# Designing a minibinder against a Paenibacillus CheW-like protein

The target was a CheW-like domain-containing protein from Paenibacillus. Its binding site consisted mainly of β-strands, which offered backbone hydrogen bonds alongside hydrophobic and charged side chains.

Target sequence: MMIRSSDQYIECMADNQRIALPIHAVQEIIRFELFNPTPQLDPQVLGTISWYGRTLPVVRLQPNSNDNDSADFAKSCMTARILILRQHNQAILGLYVDRVCRIATHPQHLWTATSTYPWITRYLEQDYTHISLLDIESLNYAFGLTTTR

Starting 74-residue minibinder: QEIDLEKFADDFSLFLIFEDENGYVLLARDKDGTAYLARIPGDDEEFGEPEKISEEEYEELLARYDREREEAAQ

Backbone model:
Amino acid sequence: MMIRSSDQYIECMADNQRIALPIHAVQEIIRFELFNPTPQLDPQVLGTISWYGRTLPVVRLQPNSNDNDSADFAKSCMTARILILRQHNQAILGLYVDRVCRIATHPQHLWTATSTYPWITRYLEQDYTHISLLDIESLNYAFGLTTTR
Amino acid sequence: QEIDLEKFADDFSLFLIFEDENGYVLLARDKDGTAYLARIPGDDEEFGEPEKISEEEYEELLARYDREREEAAQ
Repeated sequence: MMIRSSDQYIECMADNQRIALPIHAVQEIIRFELFNPTPQLDPQVLGTISWYGRTLPVVRLQPNSNDNDSADFAKSCMTARILILRQHNQAILGLYVDRVCRIATHPQHLWTATSTYPWITRYLEQDYTHISLLDIESLNYAFGLTTTR
Repeated sequence: QEIDLEKFADDFSLFLIFEDENGYVLLARDKDGTAYLARIPGDDEEFGEPEKISEEEYEELLARYDREREEAAQ
């Protein structure tokens, strides 16, 4: 039996963008305050986390965007989360988001293809909101620690 | 066909999303520490409303998730 992508998504705010991830791609969600950042050469990589013996990179899609006082830093710390993403039943990376918004159903035909970034392959417009769908495989390829080939 | 997490849990901790035979399960706590369960069917069925659950049920479900997490980390 073929396993199909679900029509259910977790929607988050990340750097003033509304993003969506398939619900099956999220292993768990942890508070950002549990993360210990380390200096990294790649500005999108905030550091690493040890998750049950696995070392995972923690990434932010658009570092340094709108970092002034567009949002109170203390409020951002309270709502910020790290999504532990999974692919093929394996944890692959942590995604920093400013907050988690909702879980919603969007049938596949509502998505429109796009190529704005390698890890954003589709979008939809709903209630005057642009929602960008993350491609987990492309994100892992760009930032995953297991890409030592 | 949605669960509004911002309205529901201002300062919630979402710990797990795992799959059982009926779809996905979301366990969460709100800012007052009250535990909630939400079921998210895998088909086009309607979302279940978030339900308050007892601490015993929360811990039992968390223990199931811990086993899945151990398998996923191996």

All structures and effects on binding described here were computed by structure prediction, and none was measured in a laboratory.

In the starting design, the binder's N-terminal segment ran along target residues R99 to T105, and its second strand met target I29. Binder I17, Y24 and I40 gathered around target I23, while the C-terminal helices reached target E28, W51 and Y52. Each step applied substitutions to the current lead, the best design up to that point, and was judged against it.

## The second strand and the N-terminal segment

Step 1 combined I3V in the binder's first strand with F15Y in its second, and the predicted effect was neutral. Valine kept the backbone hydrogen bond to target I103, a bond that needs no particular side chain. F15 had only grazed target E28 and I29, whereas Y15 rested against I29 and paired with its backbone. Elsewhere, target Y52 gained a hydrogen bond from binder D66 and lost contact with binder A73. Neither substitution was kept.

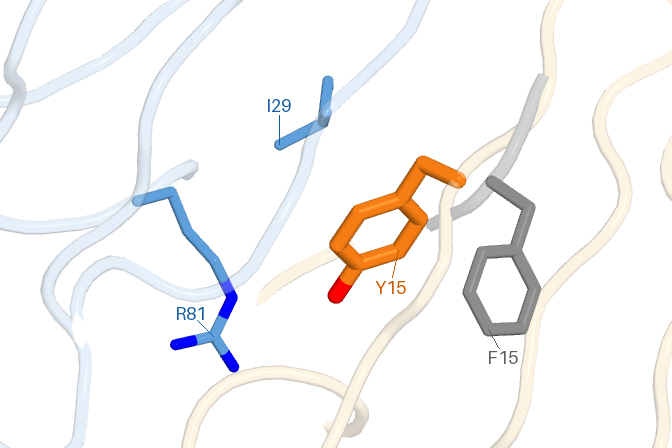
F15Y is shown with target I29 and R81, with the old side chain in gray, the new one in orange and target residues in blue. Each close-up shows one of several predicted models, with close polar atoms joined by dashes; the text goes by what most predictions agree on, which may be fewer bonds.

Step 2, L16N in the second strand, was favored by the calculation and became the current lead. Leucine had made little contact with target Q27 and E28, but asparagine lay against E28 and hydrogen-bonded to it. An amide can donate a hydrogen bond to a carboxylate, which probably made it the better match for this polar spot. The binder also shifted: its S13 paired with the backbone of target R31, and its L14 and I17 met target I30 and I103, respectively. Some contacts were given up, including the backbone bond between binder E6 and target C101.

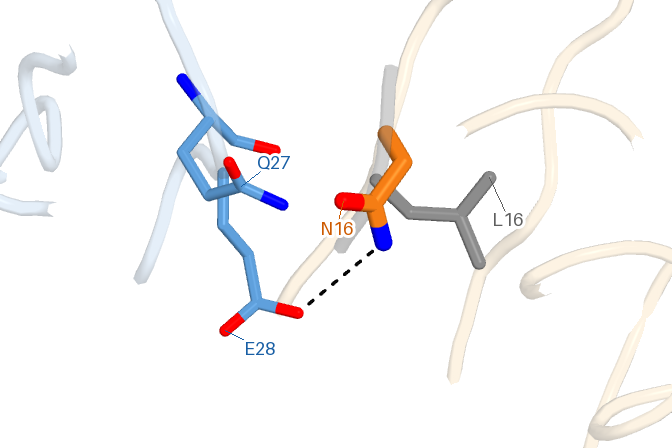
L16N is shown with target Q27 and E28.

Step 3 introduced F15Y alone, and the predicted effect was positive, so it joined N16 in the current lead. By then F15 already touched target I29 and paired with its backbone, and tyrosine did the same. Binder E6 regained its backbone bond to target C101, while binder I17 left target I23. These contacts did not clearly explain the benefit of the added hydroxyl. The difference from step 1 may have come from the presence of N16 or the absence of I3V.

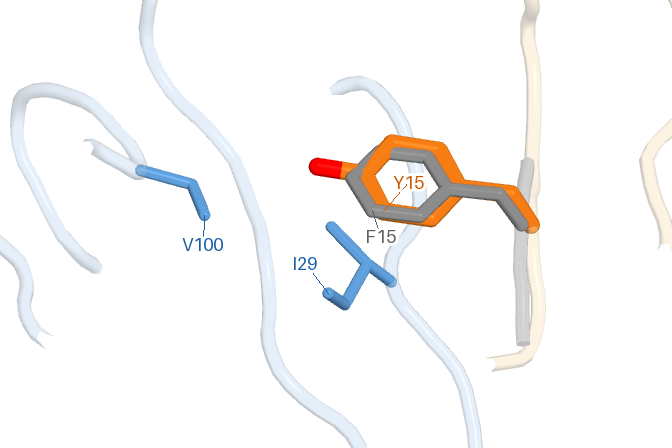
F15Y is shown with target I29 and V100.

In step 4, L5F and A9L, both in the loop after the first strand, were predicted to be severely damaging and were discarded. L5 had nestled against target V100, R102 and I103 and bonded to the backbone of C101. Phenylalanine additionally reached target I10 but lost that bond. At position 9, leucine touched target V100 and kept the backbone bond to R81, though not the one to R31. The binder moved, and its Q1 and E2 left target T105 and R102. The extra bulk may have displaced the N-terminal segment, although neither substitution was tested alone.

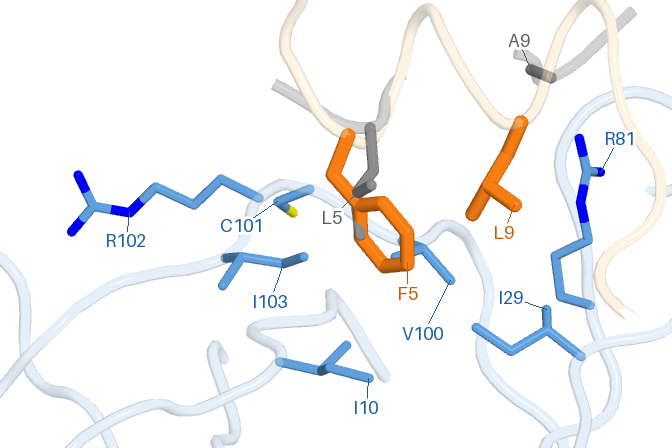
L5F and A9L are shown with target I10, I29, R81, V100, C101, R102 and I103.

## The helical edge and the central strand pairing

Step 5 placed E70T in the binder's second helix and was predicted to be tolerated, leaving the current lead unchanged. Glutamate and threonine both lay against target N89, which suggested that this contact needed neither a charge nor a long side chain.

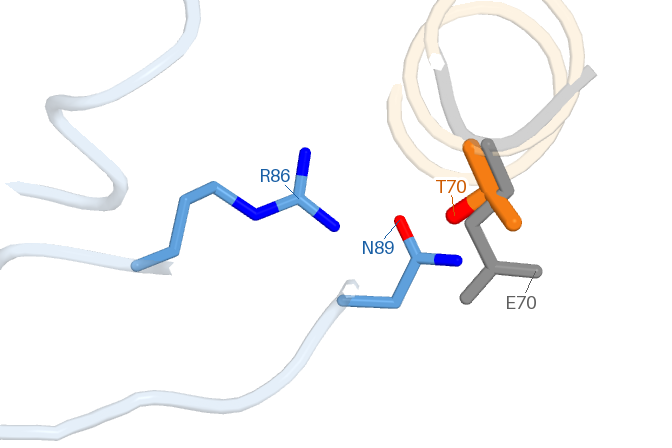
E70T is shown with target R86 and N89.

Step 6 made L14F and Y15E in the second strand, a pair strongly disfavored by the calculation and not kept. L14 had contacted target E28 and I30, and Y15 had paired with I29. The variant could not be placed reliably on the target, so its contacts were unknown. Crowding by phenylalanine and a charge beside hydrophobic I29 were both plausible causes.

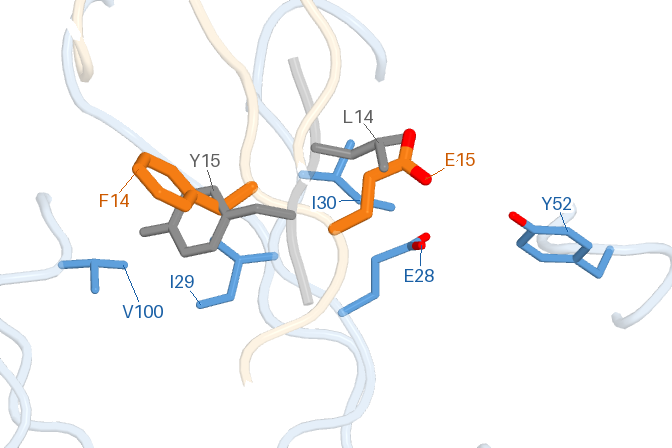
L14F and Y15E are laid onto the earlier design's pose, with target E28, I29, I30, Y52 and V100.

Step 7 paired D10W, in the loop before the second strand, with N16H. The predicted effect was strongly negative, and both were dropped. D10 had sat at the fringe of target R31 and R81, and tryptophan merely brushed R81. Histidine lost the hydrogen bond to target E28, and the binder shifted, giving up the contacts with target R31, I30 and I103 gained in step 2. That pattern suggested that histidine could not stand in for asparagine, but D10W may have contributed.

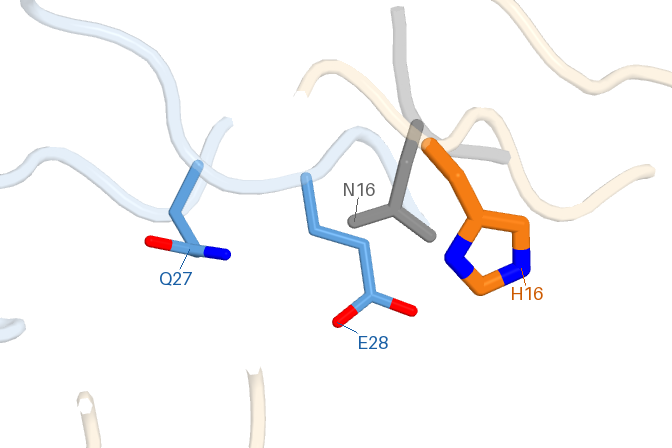
N16H is shown with target Q27 and E28.

Step 8, A9T with the reversion N16L, was disfavored and set aside. Position 9 kept its backbone bond to target R81 but lost the one to R31. L16 made no hydrogen bond to target E28 and only skimmed I10, I23 and V26. As the binder moved, its L14 and I17 again left target I30 and I103. This was consistent with N16 helping to position the strand, although the share due to A9T was unknown.

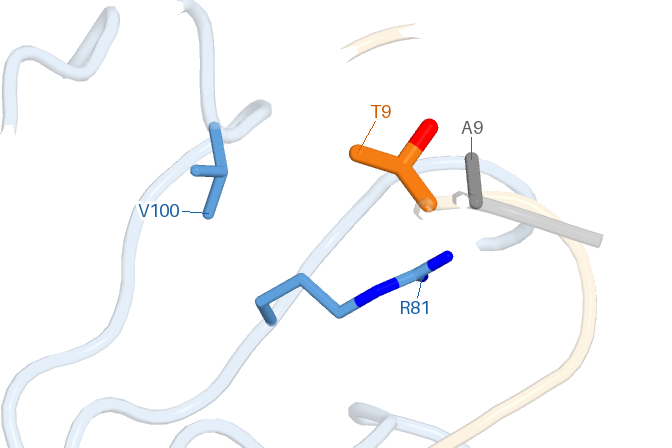
A9T is shown with target R81 and V100.

## Around target C101, I103 and R31

For step 9, D4G in the first strand, the predicted effect was negative, so D4 stayed. Aspartate had scarcely touched target C101, and glycine had no consistent partner. Their neighbors lost more: binder Q1 and I3 gave up backbone bonds to target T105 and I103, and binder E2 lost its salt bridge to target R102. Glycine is flexible and a poor strand former, so it probably loosened the whole segment.

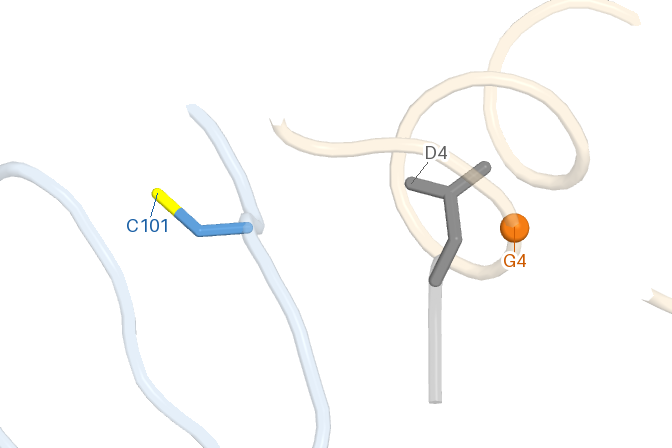
D4G is shown with target C101.

Step 10 made the loop substitution F47V, which was predicted to be highly damaging and was rejected. Phenylalanine had only a glancing contact with target I103, and valine had no lasting contact at all. Yet the binder shifted, losing backbone bonds to target T105 and R31 and the contact between its L14 and target E28. The direct contact did not explain so large an effect; the ring may have supported the binder's own structure.

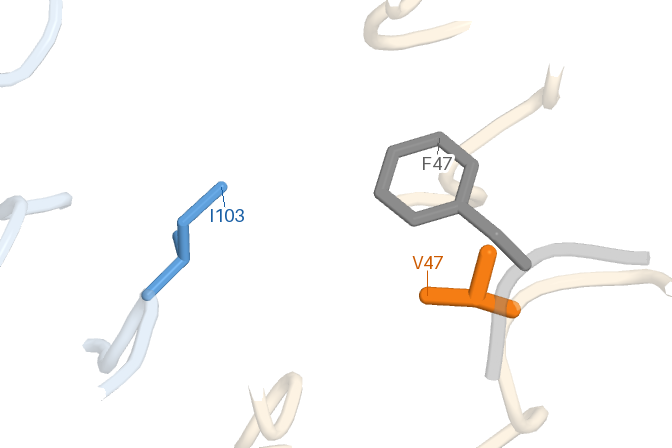
F47V is shown with target I103.

Step 11, S13E in the second strand, was strongly disfavored and went no further. Serine had paired with the backbone of target R31. Glutamate instead lay against R31 and formed a salt bridge, while binder N16 lost its hydrogen bond to target E28. The charge pair apparently could not make up for the disturbed strand pairing.

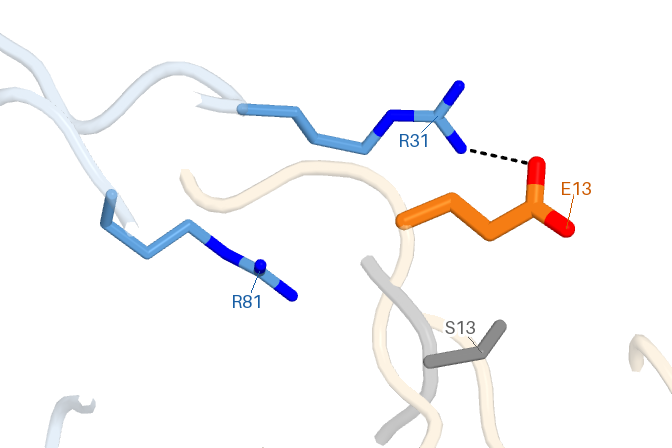
S13E is shown with target R31 and R81, with the old binder laid onto the new pose.

Step 12 put I17K in the same strand, with a strongly negative predicted effect, and I17 was retained. Isoleucine had rested on target I103, whereas lysine found no stable partner. The binder moved, its S13 and Y15 lost their backbone bonds to target R31 and I29, and new contacts with target I23, H24 and A104 did not compensate. The cost of burying a charge in a hydrophobic patch was a likely cause.

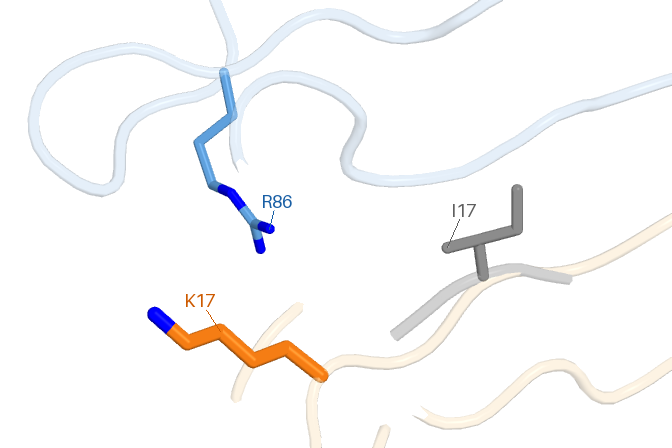
I17K is shown with target R86, with the old binder laid onto the new pose.

## The second helix, the strands and their loops

In step 13, A72L in the second helix made no appreciable difference to the prediction and was not adopted. Alanine had no regular contact with the target, and leucine reached target R4. This contact lay outside the main site and seemed to add little.

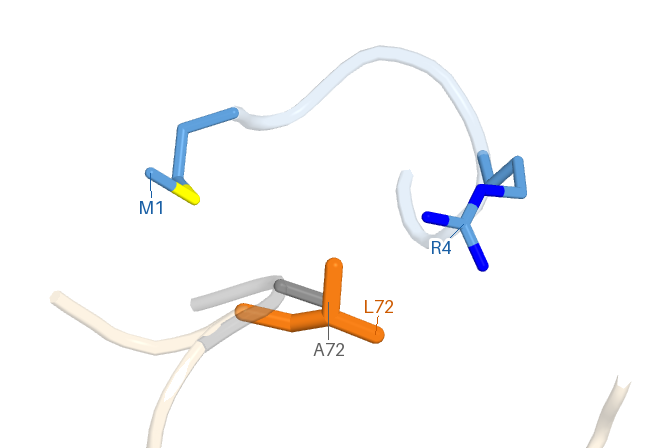
A72L is shown with target M1 and R4.

Step 14 combined the loop substitution F8Y with I17K. The calculation strongly disfavored the pair, and the current lead stood. F8 had brushed target R81 and I17 had contacted target I103, but neither replacement held a contact. The binder again shifted, with its S13 leaving target R31 and its L14 leaving target E28 and I30. Given step 12, lysine was probably enough to cause the loss, and tyrosine did not rescue it.

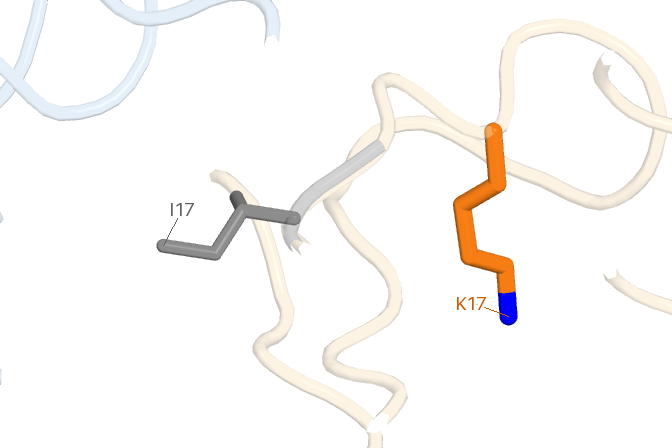
I17K is shown with the old binder laid onto the new pose and no target residue close enough to draw.

Step 15, R69Q in the second helix, was predicted to be tolerated but was not carried forward. Arginine had hydrogen-bonded to the backbone of target V26 while lying against the similarly charged target R86. Glutamine hydrogen-bonded to R86 instead, and binder N16 gained a bond to the backbone of target Q27. Relief of the repulsion may have been offset by loss of the V26 bond.

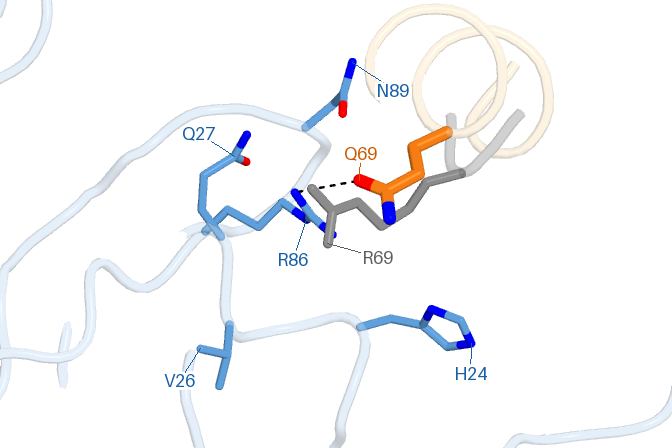
R69Q is shown with target H24, V26, Q27, R86 and N89.

Step 16 joined Q1N at the N-terminus with E70I in the second helix. The pair was predicted to be advantageous and entered the current lead. N1 kept the backbone bond to target T105, while I70 gave up the contact with target N89. The gains lay elsewhere: binder L62 met target Y52, binder D66 formed a salt bridge with target R86, and binder R69 moved off R86 and bonded to the backbone of target Q27. A better seating of the helical region may have been responsible, but neither substitution could be credited alone.

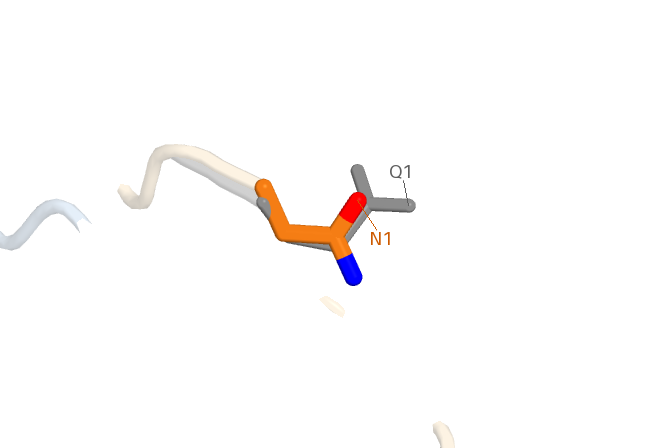
Q1N is shown with no target residue close enough to draw.

Step 17 placed E6R and D10R in the loop between the first two strands. The predicted effect was strongly negative, and neither was kept. E6 had formed a salt bridge with target R99 and a backbone bond with C101, while the backbone of D10 had bonded to target R31. No dependable binding arrangement emerged for the variant. Reversing both charges beside this arginine-rich surface probably introduced repulsion.

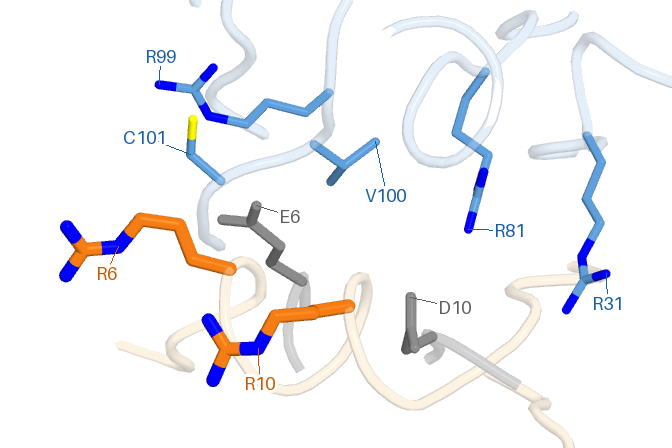
E6R and D10R are shown with target R31, R81, R99, V100 and C101.

## The interface as a whole

The best design came from step 16 and carried Q1N, F15Y, L16N and E70I. The calculation strongly favored it over the starting design, and its interface was predicted with confidence.

Final sequence: NEIDLEKFADDFSLYNIFEDENGYVLLARDKDGTAYLARIPGDDEEFGEPEKISEEEYEELLARYDRERIEAAQ

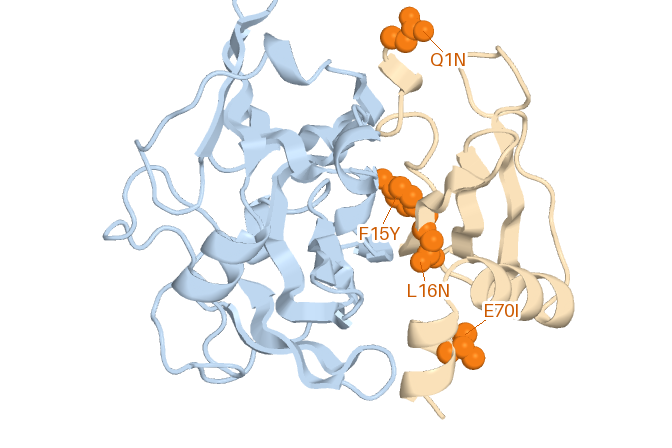
The whole final complex is shown with the target in pale blue, the binder in pale orange and the side chains that differ from the start as orange spheres.

The predictions favored a binder that paired backbone to backbone with two stretches of the target: binder positions 1, 3, 5 and 6 along target C101 to T105, and binder S13 and Y15 along target R31 and I29. In the binder's second strand, they preferred a small polar serine at 13, tyrosine at 15 once N16 was present, an asparagine amide at 16 facing target E28, and a hydrophobic residue at 17 facing target I103. The favored design also kept leucines at 5 and 14, an aromatic ring at 47 and an acidic E6 beside target R99. Binder L62, D66, R69 and A73 supplied hydrophobic and charged contacts around target E28, Y52 and R86, and positions 69, 70 and 72 accepted substitution.

The predictions argued against glycine at binder position 4, glutamate at 13, lysine at 17 and valine at 47. On the evidence of paired substitutions only, they also disfavored added bulk at 5 and 9, phenylalanine at 14 with glutamate at 15, replacement of N16, and arginines at 6 and 10. A new side-chain contact was generally not favored when it came at the cost of the backbone pairing.